Side-chain replacements in a minibinder for a bacterial oxidoreductase

The target, a bacterial NAD(P)H-dependent oxidoreductase: MNKKDELIKAYNFRFACKEFDKEKKISDDDFNFILETGRLSPSSFGWEPWKFVVVQNMDLREKLKEFSWGAQKQLPTASHFVLLMVRKSSGTKAGSDYLKYMAKDVEKLPQEVIDGKMKFYKKFQESDFDLTDDRKLFDWAGKQVYIPLANMMTAAAFIGIDSCPMEGFDREKIEEILSKEGIIDTNEFGLAVMVAFGYRSPNAEIFPKTRQPIDKVVEWIK

The starting binder, 64 residues long: MTKIQFLIREMVSYFLDRDNLEEDVEKIEEYIKKHGIKEFMKVFNDDKKMEELAKKLGVEYNAS

Structure prediction before any mutation:
Amino acid sequence: MNKKDELIKAYNFRFACKEFDKEKKISDDDFNFILETGRLSPSSFGWEPWKFVVVQNMDLREKLKEFSWGAQKQLPTASHFVLLMVRKSSGTKAGSDYLKYMAKDVEKLPQEVIDGKMKFYKKFQESDFDLTDDRKLFDWAGKQVYIPLANMMTAAAFIGIDSCPMEGFDREKIEEILSKEGIIDTNEFGLAVMVAFGYRSPNAEIFPKTRQPIDKVVEWIK
Amino acid sequence: MTKIQFLIREMVSYFLDRDNLEEDVEKIEEYIKKHGIKEFMKVFNDDKKMEELAKKLGVEYNAS
């Protein structure tokens, strides 16, 4: 089987797994591999405006379950449960301390280049994308985190691990719980999406994939 | 070309007029080659100085 066939097999293996086998846990090595594919994901300007919060505490999962109508079976059964948080405008506005950290300590840019990058990003942010309020900036960061979401789910499927992405939650209630429990600073981070990882339950229902025909999705301009 | 040089090209190109973009970028890159990145970035980070440099080089720079 060639590499293309192996990768397509992973896309066909992957489905929205609603219930996992509680007795089967992903190894530390395999889950660290999955996280690494998330960490290596691209982002606009390279800002990486995300934090992956891995919830292995079952009492916390139970609290989250009350406000996660789309994760009822995933929360108690998943081997690993991940909250994909994104930075709010305090972190993603041009000139923020977070962006200075990224430019200086991660990219290791000289100060004059950092100042230029901030000038460039500010113009992009305010003009090209009209990211002029907190909600627009949050939603923009939310777009970024779907890249590592997809990479981690695909990487998991490639090594035979199931996953489920989820948007079925009350964001404000979840963030309130995270704040009360001291898990993350919800003034700096908001919840964009959840993803569960594990091995499918023997009872999992698996349906054939349905997708639009390719000519409904792709437009060639020749 | 280094990563930093690519980033500078991208930043500069963003503020230049699209007409003759490739030629105008080359003019600025010649200036950078002669004066160094640090000195150019000091000019770039000051819109008035950058407008003056652009005039000298015959390049249209749009700060707004």

The site is a mostly helical stretch of the target from L109 to D128; every residue numbered above 100 here is the target's, and the rest are the binder's. Nonpolar L109, P110, V113 and F120 and tiny G116 lie among charged residues such as E112, K119, K123 and D128. The binder meets them mainly with helices 1 and 3.

All structures and effects on binding come from computer prediction, not measurement. Each round alters the baseline, the best design so far, and is compared with it.

Q: Round 1 makes L7N, I8L and F15W in helix 1. L7 rests on L109, I8 grazes V113, and F15 lies against K119, F120 and K123. Do these replacements affect binding at all?

A: Yes, predicted binding weakens greatly. No reliable bound arrangement emerges. Polar asparagine may suit L109 poorly, or tryptophan may crowd its neighbours, but the effects cannot be separated.

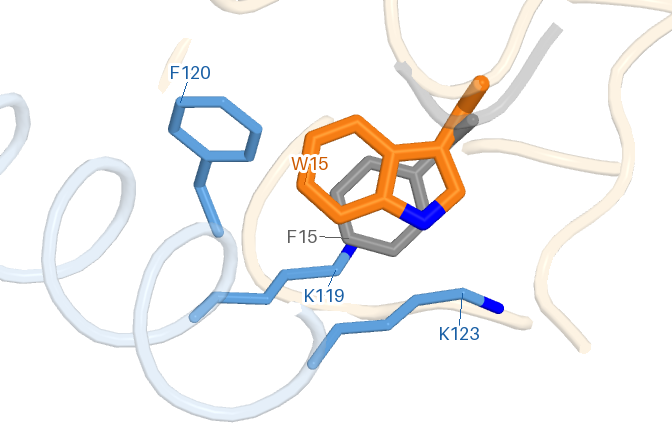
F15W beside K119, F120 and K123, with the old side chain gray, the new one orange and target residues blue. Each close-up shows one of several predicted models, with close polar atoms joined by dashes; some don't hold up in repeat predictions, and the text doesn't count them.

Q: Y14 in helix 1 touches F120, K123 and D128, and hydrogen-bonds to D128. Can you tell whether Y14W, in round 2, damages the interface?

A: Yes, predicted binding suffers badly. Tryptophan keeps those contacts, hydrogen bond included, while I4 loses V113. The larger ring may shift the helix, though the contacts hardly explain so large a loss.

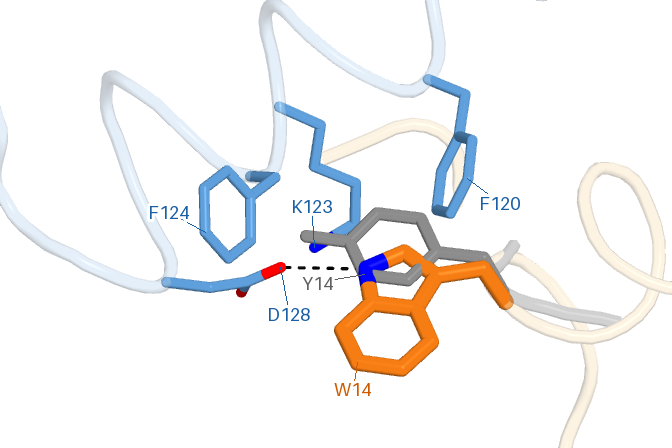
Y14W with the target's F120, K123, F124 and D128.

Q: Round 3 combines L7I, M41R and F44E. L7 touches L109; in helix 3, M41 meets E112 and V113, while F44 covers G116 and K119 and makes a backbone hydrogen bond to K119. What is the net effect?

A: A large predicted loss. The binder cannot be placed with confidence, plausibly because two nonpolar side chains facing V113 and G116 become charged.

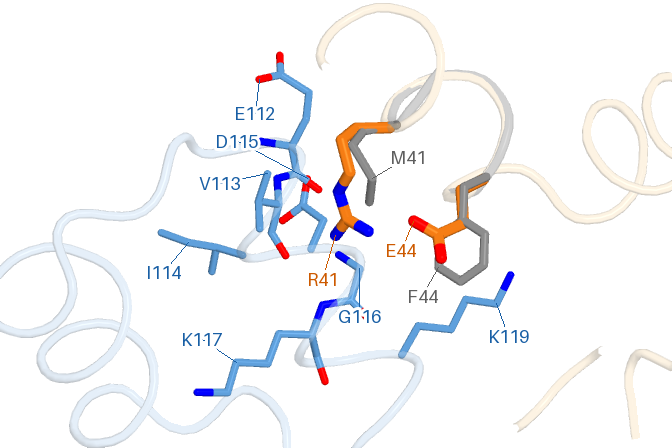
M41R and F44E overlaid on the baseline's pose, near E112, V113, G116 and K119.

Q: Round 4 tries E10Y, M41E and N45D. E10 in helix 1 touches F120, and M41 meets E112 and V113. N45 in helix 3 contacts D115 and hydrogen-bonds to the backbone of E112 and G116. What outcome is expected?

A: Binding is expected to be much diminished. There is no dependable complex to inspect. The new acids may repel E112 and D115, and aspartate lacks asparagine's hydrogen-bond-donating amide.

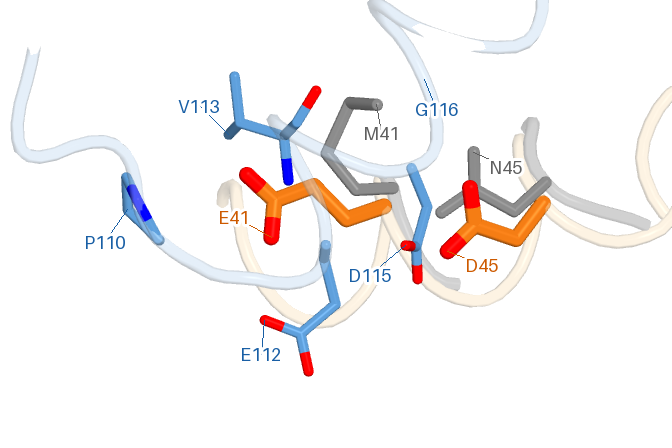
N45D and M41E overlaid on the baseline's pose, near E112, V113, D115 and G116.

Q: Round 5 makes E10M, Y14L and K38W. E10 and Y14 share F120, Y14 also reaches K123 and D128, and K38 in helix 3 leans on E112. Is the variant better, worse or tied?

A: Far worse, by prediction, with its placement uncertain. Leucine cannot supply tyrosine's hydrogen bond to D128, which is one possible cause among several.

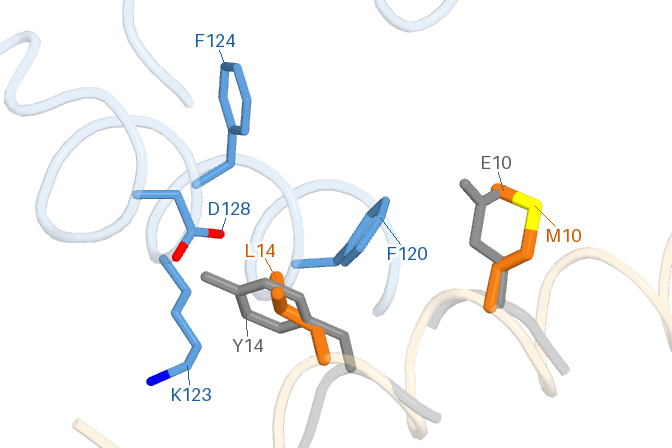
Y14L and E10M with the target's F120, K123, F124 and D128.

Q: Round 6 changes only F44, the ring over G116 and K119. Does F44K weaken binding?

A: Yes, modelled binding falls sharply, and no convincing fit remains. Glycine has no side chain, so G116 leaves a shallow surface that a ring can cover. Lysine probably covers it poorly and brings positive charge near K119.

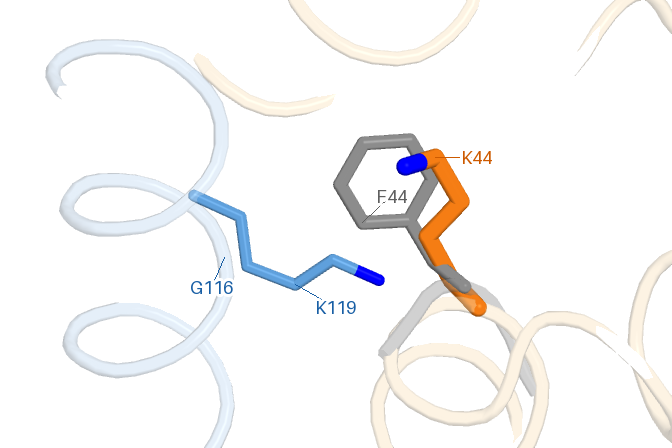
F44K with the target's G116 and K119.

Q: M11 in helix 1 sits against G116, K117 and F120. Does M11L, in round 7, do anything to binding?

A: Yes, it weakens predicted binding. Leucine touches the same residues, while contact with V113 passes from I4 to I8. Its shape may fit less well, but the contacts do not settle the reason.

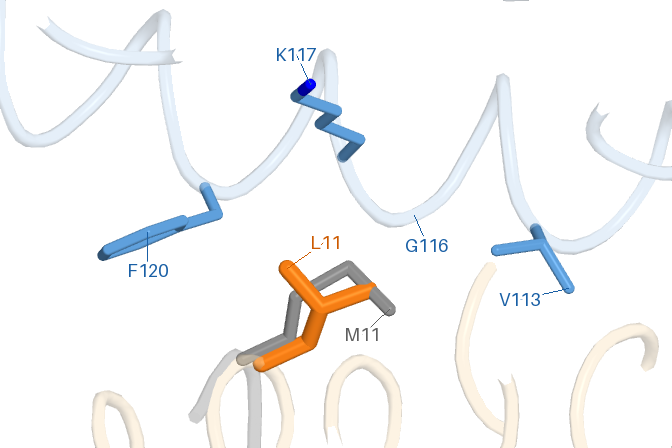
M11L with the target's V113, G116, K117 and F120.

Q: Round 8 joins I4F, F44K and N45D. I4 in helix 1 touches P110 and V113, F44 covers G116 and K119, and N45 bonds to the target's backbone. Would you say this damages the interface?

A: Yes, binding is predicted to suffer severely. No trustworthy contacts can be read. F44K does similar harm alone, so little can be inferred about its companions.

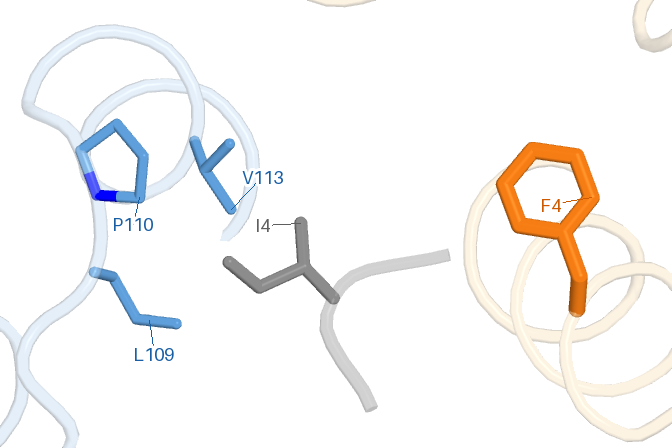
I4F overlaid on the baseline's pose, near L109, P110 and V113.

Q: Round 9 makes M11I, replacing the methionine against G116, K117 and F120. What is the net effect on binding?

A: A predicted gain, and M11I enters the baseline. Isoleucine keeps those partners, and V113 again passes from I4 to I8. Leucine produces that same exchange, so it cannot explain the gain by itself. Isoleucine branches closer to the backbone and may fill this space more snugly.

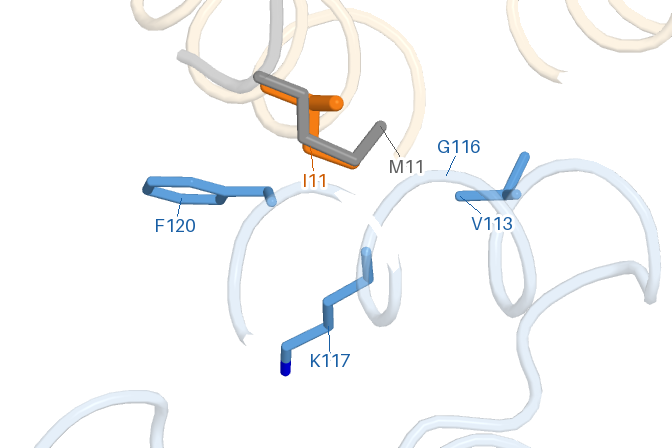
M11I with the target's V113, G116, K117 and F120.

Q: Round 10 tries L7D, Y14P and S64H. L7 touches L109, and Y14 now hydrogen-bonds to the F124 backbone as well as D128. S64, in the binder's tail loop, makes a backbone hydrogen bond to K123. What should be expected?

A: Greatly diminished binding is the prediction. The binder finds no clear position. Proline probably disrupts helix 1 while removing tyrosine's bonds, and aspartate is a poor partner for L109.

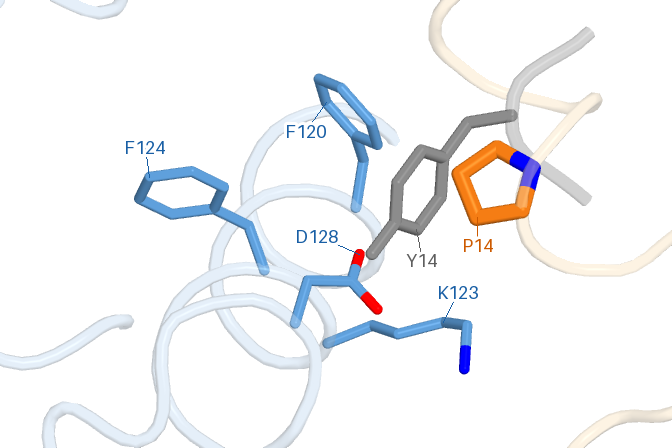
Y14P with the target's F120, K123, F124 and D128.

Q: V25 in helix 2 has no lasting contact with the target. Which tag fits round 11's V25L: better, worse or tie?

A: A predicted tie, so the baseline keeps valine. Leucine does not engage the target either, and a conservative replacement away from the interface presumably changes little.

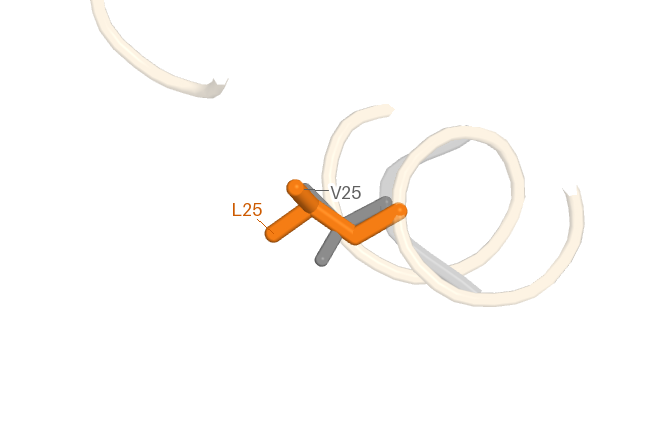
V25L in the binder, with no target residue close enough to be drawn.

Q: Round 12 makes F15E, N62D and S64W. F15 lies against K119, F120 and K123, while N62 and S64 in the tail make backbone hydrogen bonds to K123. Does this weaken binding?

A: Yes, the computed loss is large, and the bound geometry is unresolved. Acids might seem suited to lysines, but F15 probably serves by covering their hydrocarbon stems and F120. The tail replacements may also contribute.

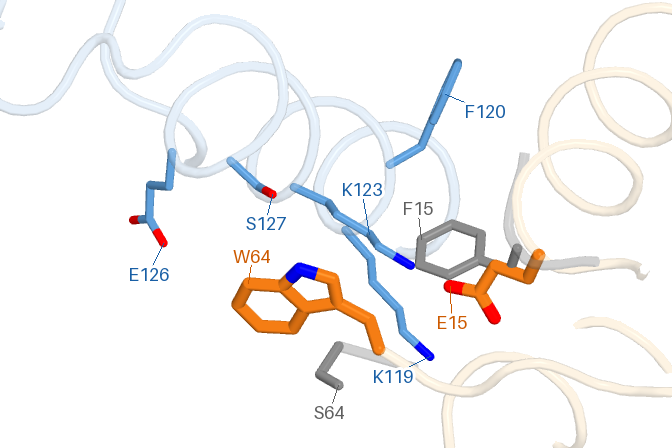
F15E and S64W with the target's K119, F120, K123, E126 and S127.

Q: Round 13 combines F15W, F44Y and A63V. Both phenylalanines touch K119, with F15 also on F120 and K123 and F44 on G116; A63 in the tail just brushes K123. Does binding change at all?

A: Yes, it is predicted to be much weaker. No credible docking appears. Both rings remain aromatic, so their added size or polarity may be the trouble, though valine cannot be cleared.

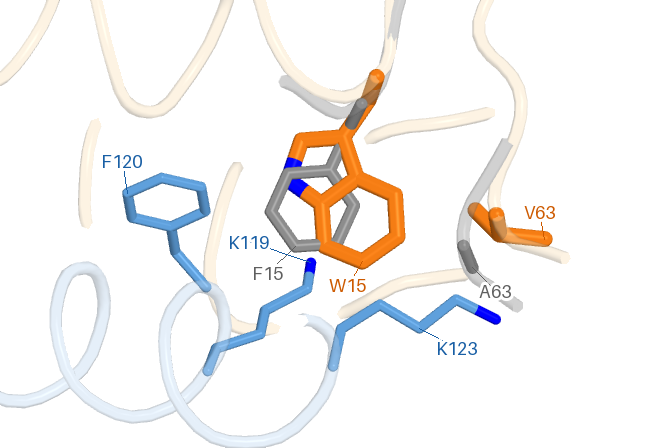
F15W and A63V with the target's K119, F120 and K123.

Q: D47 in helix 4 forms a salt bridge with K119. Can you say whether D47Y, in round 14, harms the interface?

A: Yes, modelled binding suffers greatly. Tyrosine makes no consistent target contact. As the only replacement, it suggests that pairing K119 with a negative charge matters considerably.

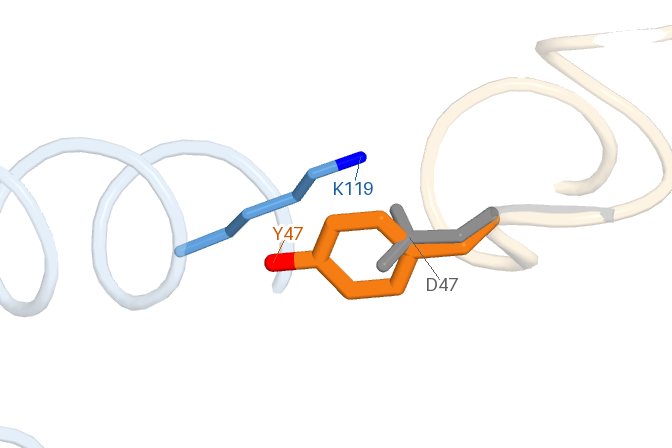
D47Y with the target's K119.

Q: Round 15 tries I11V, F44Y and A63Y. I11 meets G116, K117 and F120, F44 covers G116 and K119, and A63 skims K123. What is the net result?

A: A large net loss in predicted binding, with no assured placement. Valine may underfill position 11. F44Y recurs from round 13, making its hydroxyl suspect, but neither round isolates it.

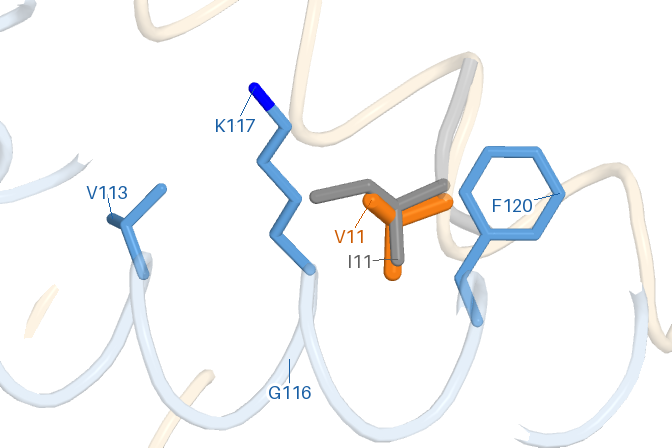
I11V with the target's V113, G116, K117 and F120.

Q: Round 16 makes I11W, K38R and S64Y. I11 sits on G116, K117 and F120, K38 touches E112, and S64 bonds to K123. What is the expected outcome?

A: Much poorer predicted binding. W11 adds V113 and R38 gains a salt bridge to E112, but Y64 loses the hydrogen bond and only grazes K123. I4 takes over L109 and V113 from L7 and I8. Bulky tryptophan may displace helix 1; whatever the cause, new contacts do not guarantee a better fit.

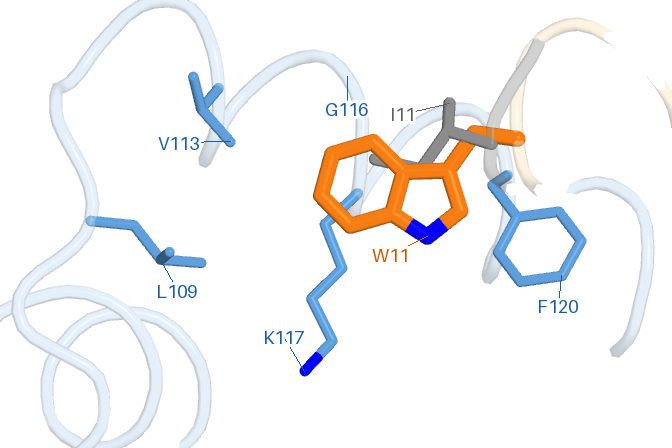
I11W with the target's L109, V113, G116, K117 and F120.

Q: Round 17 combines F6K, D24S and A63P. F6 in helix 1 and D24 in helix 2 have no regular target partner, and A63 brushes K123. Is this better, worse or a tie?

A: Better, by prediction, and all three join the baseline. K6 and S24 still lack target partners and P63 only skims K123, while E10 recovers the contact with F120 seen in the starting design. Lysine may suit an exposed surface and proline may steady the tail, but no single replacement can take the credit.

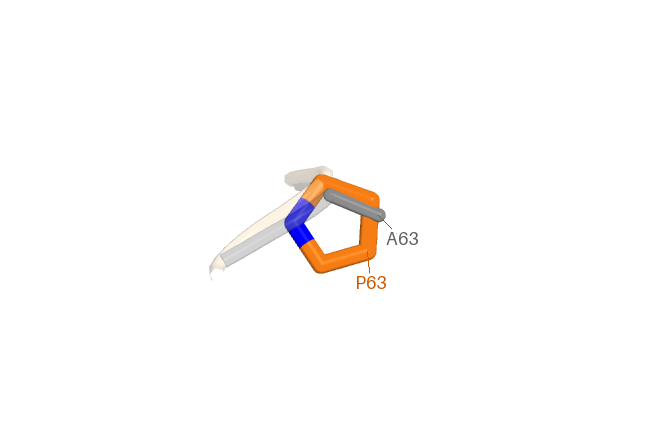
A63P in the binder, with no target residue close enough to be drawn.

The best design overall carries F6K, M11I, D24S and A63P. It is predicted to bind better than the start, with moderate confidence in its modelled interface.

Its sequence: MTKIQKLIREIVSYFLDRDNLEESVEKIEEYIKKHGIKEFMKVFNDDKKMEELAKKLGVEYNPS

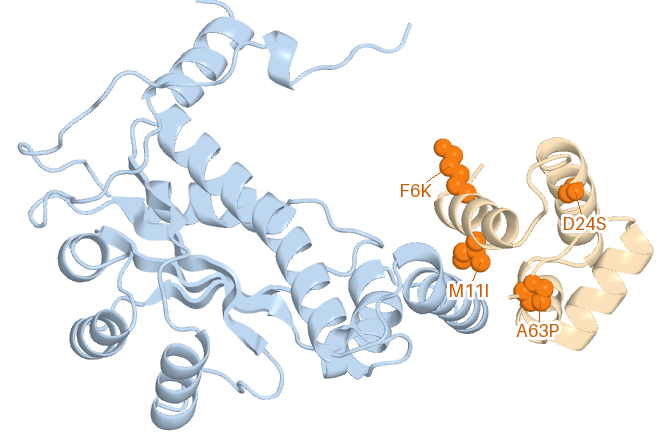
The whole final complex, with the target pale blue, the binder pale orange and side chains that differ from the start as orange spheres.

For this target, the predictions favor a closely fitted nonpolar face over V113, G116 and F120. Isoleucine is preferred to methionine or leucine at binder position 11, and tyrosine to tryptophan at 14. Phenylalanine at 44 and aspartate at 47 attend to K119 through packing and charge pairing. Keeping L7, F15, M41 and the hydrogen-bonding N45 also looks favorable, although that evidence comes only from combined replacements.

The predictions disfavor charges on the nonpolar face, larger rings at its centre, acids beside E112 and D115, and proline within helix 1. They leave more freedom at positions with little or no target contact, such as 6, 24, 25 and 63.